Designing a minibinder for a snail dehydrogenase

The target is a 15-hydroxyprostaglandin dehydrogenase [NAD(+)]-like protein from Pomacea canaliculata.

Target sequence: MRRDRGGRGGVIINVASRAGTHIYSFLPTYSASKHAVVGFTTSLAMGPDQRNHGVRWCCLCPDAIQTSAASNKDLTSHPELAKQYVQKHGAMPISQVVQAVMKLIRDPDNNCAILEVSHEKGARYLRRQVVDRDDVSDVEVVDTY

Starting binder sequence: MEERIEANLERLQALYQEIAEARLAAGRPADAAGSGFSTRLDPEELAAYRERFAAIERSAPPNLELIVNVQLIDPDDPEYDVPATIVVRR

Computed backbone of the complex, before any changes:
């Protein structure tokens, strides 16, 4: 795959979740693991060894997916809150997730991208800041909550 | 080529759905609400489904590589799933 190894480039997509970029109070352990996937993928994508080899590293962050299995207690100790979330925000068909994968494959120059896909909002890129560059990215600092 | 990738991904998701339904029919938890590209398997199930996964991998176009990872299920943390990595070569 890597151009310096005779490859023509390509894309690697690590699958996380919207819980890897947003706060889901009923999914603390799941969210922690999915945040790790996002952090690993985006940090690797911008690493000095990766940016020169023509391989794009992207992270897919799906939200709730329609299944015939209905709500799944393995994801949370609070299944009633998970059910309320799906009732309020909906769940997307599996085909919508596949189309989001195809978007990551088709779009050029999307190295380090995080693509969120959900029933309500469709597929949207989330921009994250790179802090090891000359550019200083803004982080909102608050004195009170 | 993109149609072949899409069809291969849909076959994989269909197999994950079949596994989730089999687990739920047996009164076992399933990972049906995750990414749509992962599944939960114990070692006996992994052995039973291994050839089904291999057939999907063999049917992939030459520029698609699917990596199915199996993680040990922690009995004290029921939220684990088997994550997936999708690799596309040009």
């Amino acid at each position: 795959m890597r151009r310096d190894r005779g490859g023509r480039g390509g894309v690697i997509i690590n699958v996380a979740s919207r819980a890897g970029t947003h706060i889901y109070s009923f999914l603390p352990t799941y969210s922690a693991s999915k945040h790790a996937v996002v952090g690993f993928t985006t940090s690797l994508a911008m690493g000095p060894d990766q940016r020169n080899h023509g391989v794009r590293w992207c992270c897919l962050c799906p939200d709730a997916i329609q299944t015939s299995a209905a709500s799944n207690k393995d994801l949370t100790s609070h299944p009633e809150l998970a059910k309320q979330y799906v009732q309020k925000h909906g769940a997307m068909p599996i085909s919508q997730v596949v189309q989001a994968v195809m978007k990551l494959i088709r779009d050029p120059d999307n190295n380090c991208a995080i693509l969120e896909v959900s029933h309500e909002k469709g597929a949207r890129y989330l921009r994250r800041q790179v802090v090891d560059r000359d550019d200083v990215s803004d982080v909102e600092v608050v004195d009170t909550y | 080529m993109e149609e072949r990738i899409e069809a291969n991904l849909e076959r994989l998701q269909a197999l994950y759905q079949e596994i989730a339904e089999a687990r739920l029919a047996a009164g076992r938890p399933a990972d049906a609400a995750g990414s749509g590209f992962s599944t939960r398997l114990d070692p006996e199930e992994l052995a039973a489904y291994r050839e089904r996964f291999a057939a999907i991998e063999r049917s992939a176009p030459p520029n698609l590589e699917l990596i199915v990872n199996v993680q040990l299920i922690d009995p004290d943390d029921p939220e684990y799933d088997v994550p997936a990595t999708i690799v596309v070569r040009r």

Every structure and outcome here is a computer prediction, and none has been measured.

What do Ala30→Gly and Arg90→Leu do to the starting binder? Loop residue Ala30 grazes the target's Asp74, while Arg90, at the binder's tip, hydrogen-bonds through the backbone with the target's Arg8 and Gly9 and lies near its like-charged Arg56. Predicted binding is reduced. The variant cannot be placed reliably on the target, so the cause is unclear, and the starting binder remains the working design.

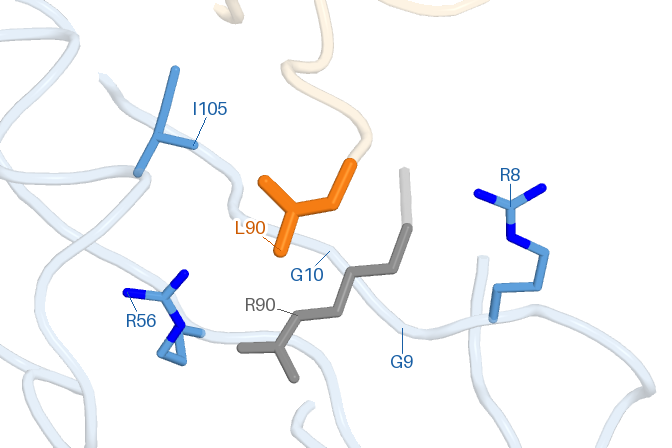
Arg90→Leu near the target's Arg8, Gly9 and Arg56, with the old side chain gray, the new one orange and target residues blue. Dashes in these pictures mark polar contacts in a single prediction; only those that persist from model to model count as bonds in the text.

How about Arg89→Asn with Arg90→Met? Arg89, in the binder's third strand, rests against the target's Met1, next to Arg90's backbone bonds. This pair makes a poorer predicted binder and is dropped. With no dependable docked structure, neither mutation can be singled out.

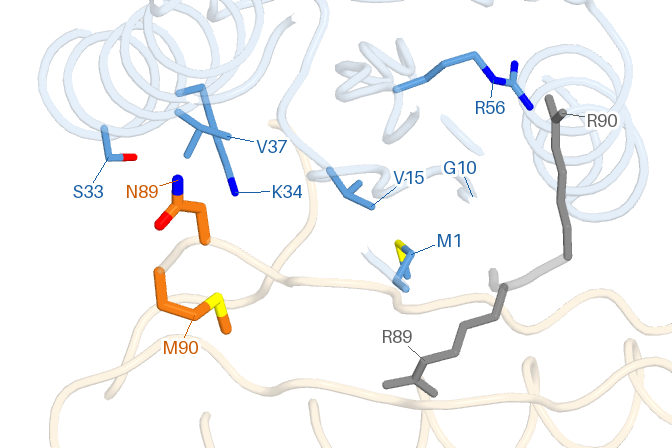
Arg89→Asn and Arg90→Met overlaid on the earlier pose, with target residues including Met1, Gly10 and Arg56.

What if Arg90→Asp comes with Asn8→Ala and Glu10→Gln? Arg90 lies among the target's arginines, and the other two, in the binder's first helix, make no lasting target contact. The predicted effect is negative, and the set is discarded. The binding position is too uncertain to explain why.

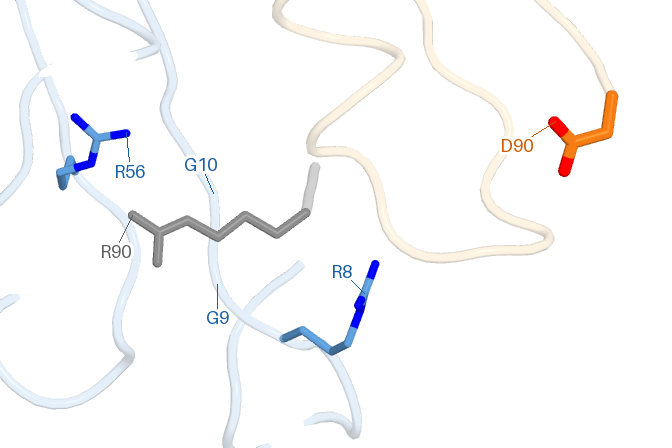
Arg90→Asp overlaid on the earlier pose, near the target's Arg8, Gly9 and Arg56.

What comes of Ala32→Val, Gly36→Val and Asp81→Ile? Loop residue Ala32 has no regular partner, Gly36 brushes the target's Ile65, and Asp81, in the third strand, skims its Tyr30 and Lys34. Predicted binding is weaker, so none is kept. All three add greasy bulk, but there is no trustworthy complex to show whether that matters.

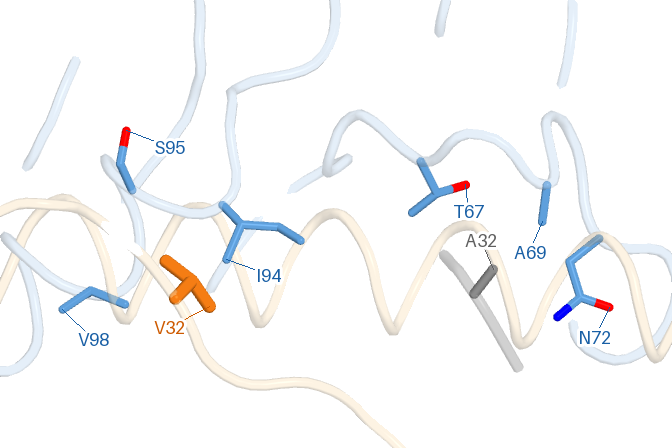
Ala32→Val overlaid on the earlier pose, with target residues including Thr67, Ile94 and Val98.

How does the binder respond to Ala30→Asp and Glu79→Val? Both sit in loops, Ala30 just reaching the target's Asp74 and Glu79 holding no steady contact. The pair is predicted to be advantageous and enters the working design. Asp30 forms a backbone hydrogen bond with the target's Ser77, and the binder's Glu21 and Asp31 now meet the target's Leu75 and Leu27. Val79 finds no partner. A better-seated loop may explain the gain, though the mutations are not tested apart.

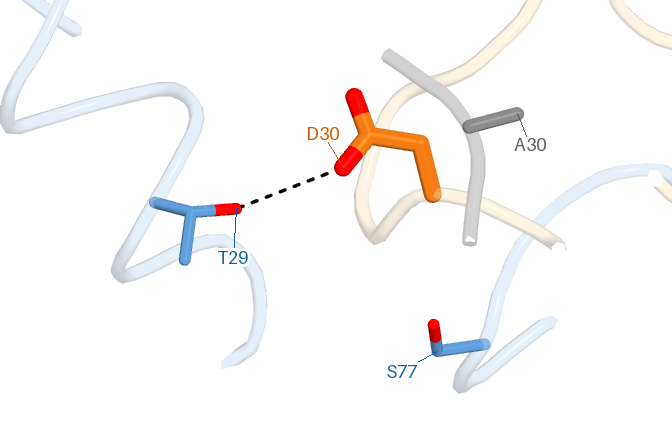
Ala30→Asp with the target's Thr29 and Ser77, the old binder overlaid on the new pose.

What follows from Ala84→Phe and Ile86→Met in the third strand? The original residues pair their backbones with the target's Val15 and Ile13, and lean on its Val15 and Val101, respectively. Predicted binding is greatly reduced, and both are rejected. No reliable complex emerges; perhaps the larger or longer side chains hold the paired strands apart.

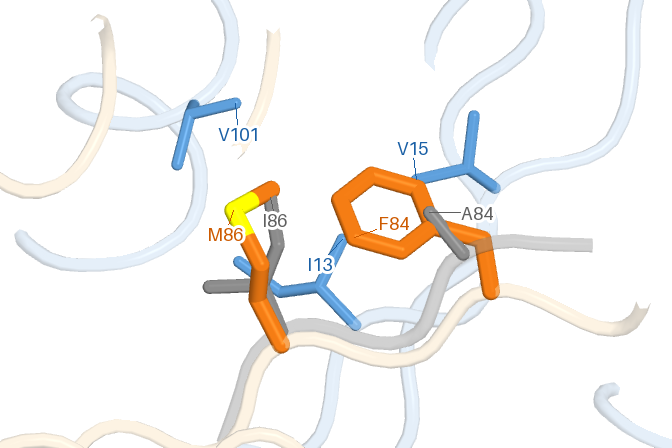
Ala84→Phe and Ile86→Met beside the target's Ile13, Val15 and Val101.

What happens when Arg90→Asp is paired with Pro83→Ser? In the working design, Arg90 only grazes the target's Arg8 and Gly9, and Pro83 lightly touches its Val15, Lys34 and Val37. Predicted binding is much stronger, and both are carried forward. Asp90 forms a salt bridge with the target's Arg3 and hydrogen-bonds to the backbone of its Gly9 and Gly10. The binder shifts, bringing its Glu6 to the target's Gln99 and Met102 and its Leu9 to the target's Val98.

An acid plausibly suits this arginine-rich patch, and serine, unlike proline, has a backbone NH that may help the strand. Since Arg90→Asp appeared in the unsuccessful third trial, its value seems to depend on the accompanying sequence.

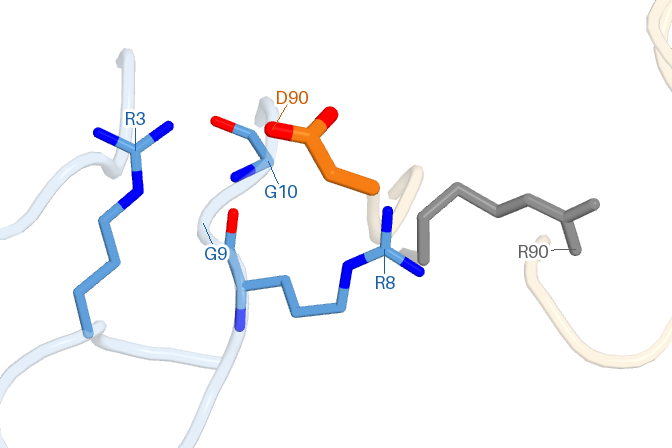
Arg90→Asp with the target's Arg3, Arg8, Gly9 and Gly10.

Where do the loop mutations Pro29→Leu and Ser35→Val lead? Pro29 brushes the target's Leu75, and Ser35 hydrogen-bonds to its Tyr30. The result is a poorer predicted binder, which is set aside. Leu29 gains contact with the target's Leu75 and Thr76, but valine has no hydroxyl to keep Ser35's bond. The binder also moves, breaking the salt bridge from its Glu2 to the target's Arg106. These polar losses may outweigh the added packing.

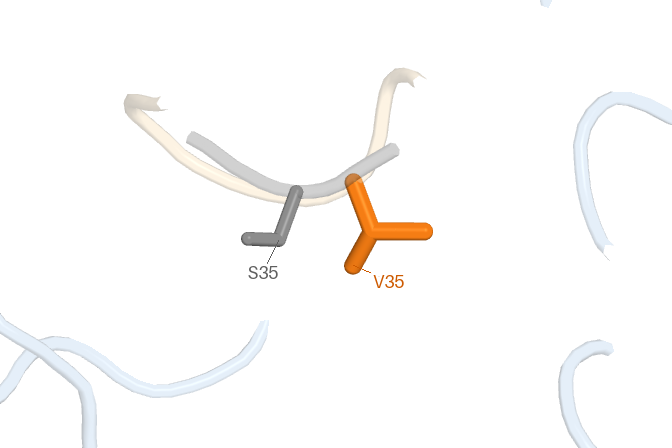
Ser35→Val with the old binder overlaid on the new pose and no target residue near enough to draw.

What is the effect of Arg40→Leu, Thr85→Gln and Val88→Leu? Arg40, in the first strand, lies against the target's Tyr30. In the third strand, Thr85 hydrogen-bonds to the target's Asn14, and Val88 pairs with its Val11 and touches its Ile105. The trio is predicted to be damaging and is not adopted. The new residues keep those contacts and even add some, so local chemistry does not explain the result. The binder does shift, costing Glu6 and Leu9 their recently gained contacts.

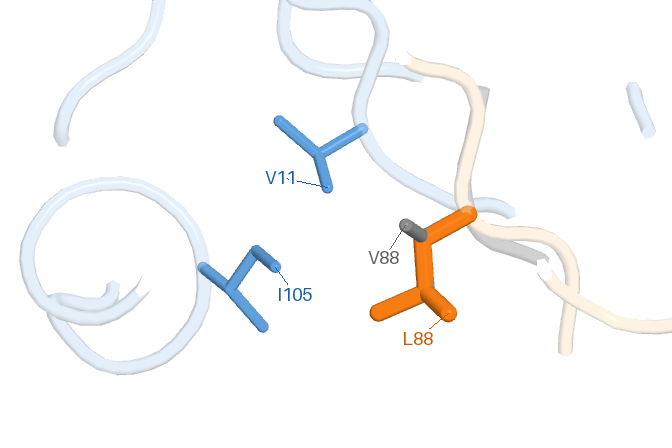
Val88→Leu beside the target's Val11 and Ile105.

How do Asp81→Ser and Ile86→Val fare? Asp81 now has a salt bridge to the target's Lys34, and Ile86 reaches its Val101. Predicted binding is far weaker, leaving the working design as it was. Ser81 loses the salt bridge, while Val86, one carbon shorter, keeps the backbone bond but falls short of Val101. Either loss could contribute, and the binder shifts as well.

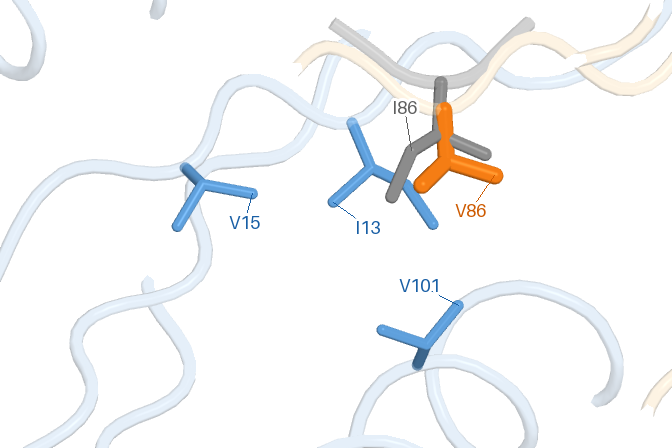
Ile86→Val with the target's Ile13, Val15 and Val101.

What about Arg28→Ser, Thr85→Gln and Val88→Tyr? Loop residue Arg28 skims the target's Leu75, while Thr85 and Val88 hold its Asn14, Val11 and Ile105. The predicted effect is negative, so these are left behind. Ser28 has no steady partner, and the strand contacts survive, but the first helix moves again. Larger residues at 85 and 88 may disturb the binder's seating, though neither is tested alone.

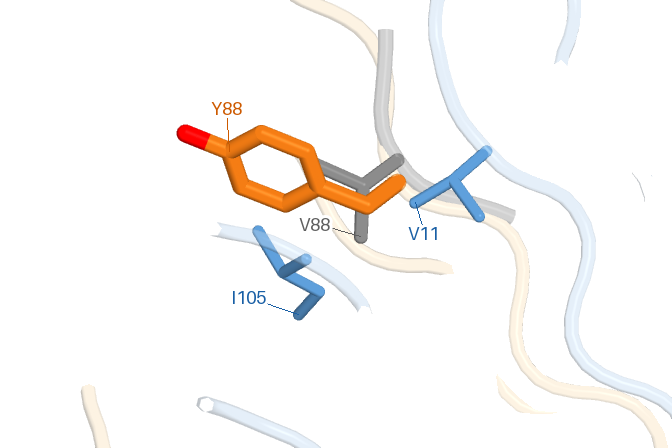
Val88→Tyr beside the target's Val11 and Ile105.

What do Arg28→Lys and Asp81→Asn change? Arg28 has only its light touch on the target's Leu75, and Asp81 its salt bridge to the target's Lys34. This is a much poorer predicted binder, and it is discarded. Lys28 makes no lasting contact, neutral Asn81 hydrogen-bonds to the target's Ser33 instead, and the binder shifts. Together with the serine variant, this suggests that the charge at 81 helps this working design, although both came with another mutation.

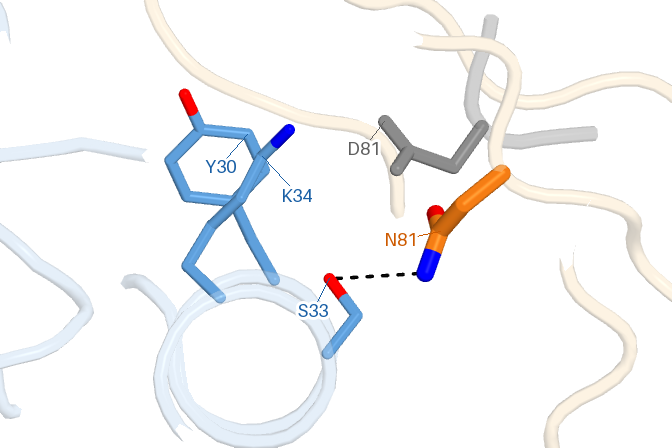
Asp81→Asn with the target's Tyr30, Ser33 and Lys34.

What results from Glu10→Gln, Val68→Pro and Ile73→Ala? Glu10 now rests on the target's Val98, Val68 in the second strand has no regular partner, and loop residue Ile73 lies against the target's Thr29 and Ser33. Predicted binding is improved, and all three join the working design. Gln10 touches both Ile94 and Val98 of the target, and the binder's Ile5 reaches its Met102. Pro68 stays clear of the target, and Ala73 gives up most of the old contact.

A neutral amide may sit more comfortably than an acid on this greasy helix, though Glu10→Gln was also in the third trial and cannot take sole credit. Asp81's salt bridge disappears here, so it is evidently not essential.

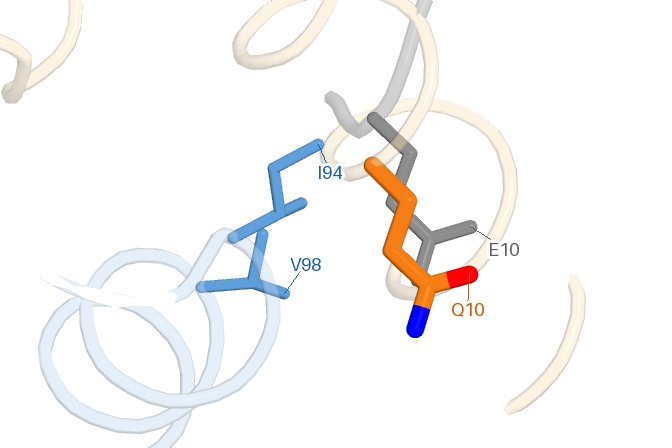
Glu10→Gln beside the target's Ile94 and Val98.

How do Asp81→Glu, Thr85→Val and Asp90→Gly play out? Asp81 now lies against the target's Tyr30, Thr85 bonds to its Asn14, and Asp90 bridges to its Arg3. Together they are predicted to be damaging, and none is retained. Glu81 restores the salt bridge to the target's Lys34, but Val85 loses the hydrogen bond and Gly90 keeps only a backbone bond. In the shifted complex, the recovered bridge apparently does not make up for those losses.

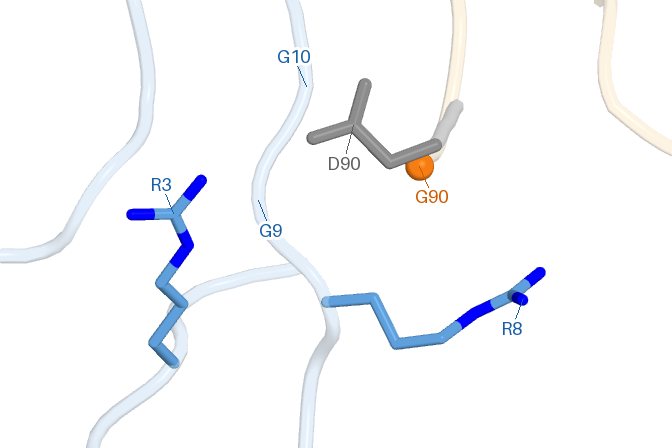
Asp90→Gly with the target's Arg3, Arg8, Gly9 and Gly10.

What happens with Glu6→Arg, Ile67→Ala and Arg89→Pro? Glu6 hydrogen-bonds to the target's Gln99 and touches its Met102, Ile67 in the second strand has no steady partner, and Arg89 grazes the target's Met1, Gly9 and Gly10. Predicted binding is sharply reduced, and the set is dropped. Arg6 moves to the target's Ser95 and Val98, Pro89 meets its Met1, and Glu2 loses its bridge to the target's Arg106. The charge reversal may displace the helix, but proline could also strain the strand, and Ala67 could loosen the fold.

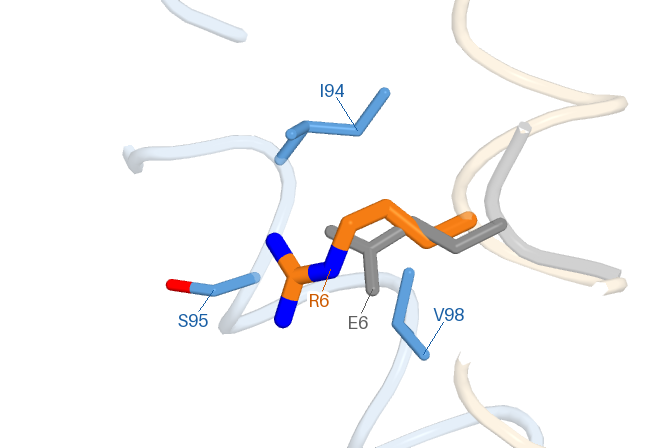
Glu6→Arg with the target's Ile94, Ser95 and Val98, the old binder overlaid on the new pose.

How does the design take Phe37→Ile and Arg89→Leu? Loop residue Phe37 nestles among the target's Val15, Leu60, Val97 and Val101, whereas Arg89 makes only glancing contacts. The predicted effect is strongly negative, and neither is kept. Ile37 holds Val15 and picks up the target's Ile65 but loses the other three, while Leu89 merely brushes the target's Gly9. The likeliest reason is that isoleucine cannot fill this hydrophobic hollow as the ring does.

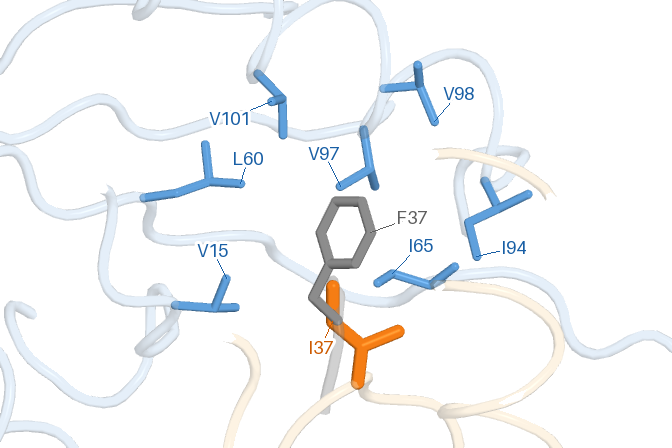
Phe37→Ile among target residues including Val15, Leu60, Ile65, Val97 and Val101.

What do Gln13→Phe, Ala84→Glu and Asp90→Phe bring? Gln13, in the first helix, rests on the target's Ile94 and Val97, Ala84 skims its strand from Ile13 to Val15, and Asp90 bridges to its Arg3. Predicted binding is much weaker, so the working design stands. Glu84 gains a backbone bond to the target's Val15, but Phe90 loses the salt bridge. Phe13 reaches the target's Val15, Val97 and Val101 as Phe37 loses the first two, suggesting that the rings compete for one hollow.

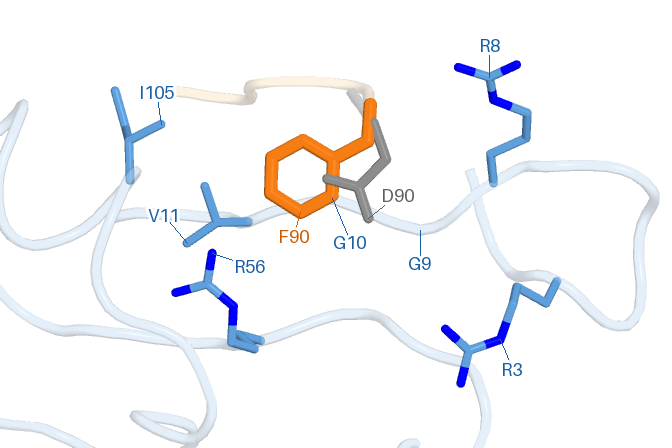
Asp90→Phe with target residues including Arg3, Arg8, Gly9 and Gly10.

The best design is the one from the thirteenth trial, a far better predicted binder than the start, with a confidently modelled interface. It carries Glu10→Gln, Ala30→Asp, Val68→Pro, Ile73→Ala, Glu79→Val, Pro83→Ser and Arg90→Asp.

Final binder sequence: MEERIEANLQRLQALYQEIAEARLAAGRPDDAAGSGFSTRLDPEELAAYRERFAAIERSAPPNLELIPNVQLADPDDPVYDVSATIVVRD

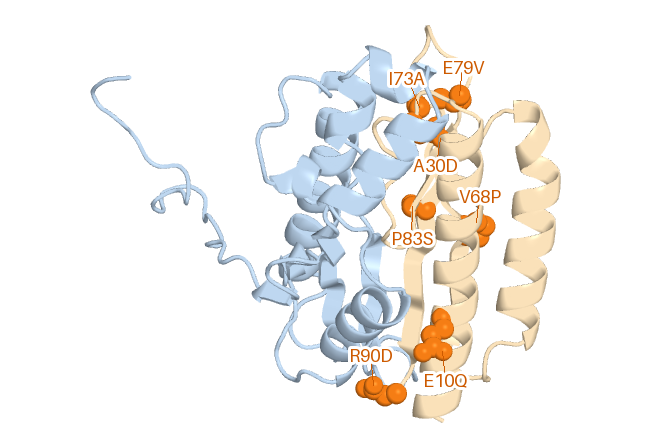
The whole final complex, with the target pale blue, the binder pale orange and side chains that differ from the start as orange spheres.

For this target, the predictions favor a binder strand paired with the target's Val11 and Ile13. It does best with a small residue at 84, threonine at 85 to bond with the target's Asn14, and isoleucine at 86 and valine at 88 against its Val101 and Ile105. The strand ends in an acid, Asp90, facing the target's Arg3.

The predictions also favor one aromatic ring, the binder's Phe37, in the hollow around the target's Val15, Leu60, Val97 and Val101. Alongside it, the binder's first helix covers the target's Ile94, Val98 and Met102 with hydrophobic Ile5 and Leu9 and neutral Gln10 and Gln13, while acidic Glu2 and Glu6 engage the target's Arg106 and Gln99.

Although every mutation was tested in company, the predictions argue against enlarging positions 84, 85 and 88, shortening Ile86, replacing or crowding Phe37, and giving up the acids at 6, 81 and 90.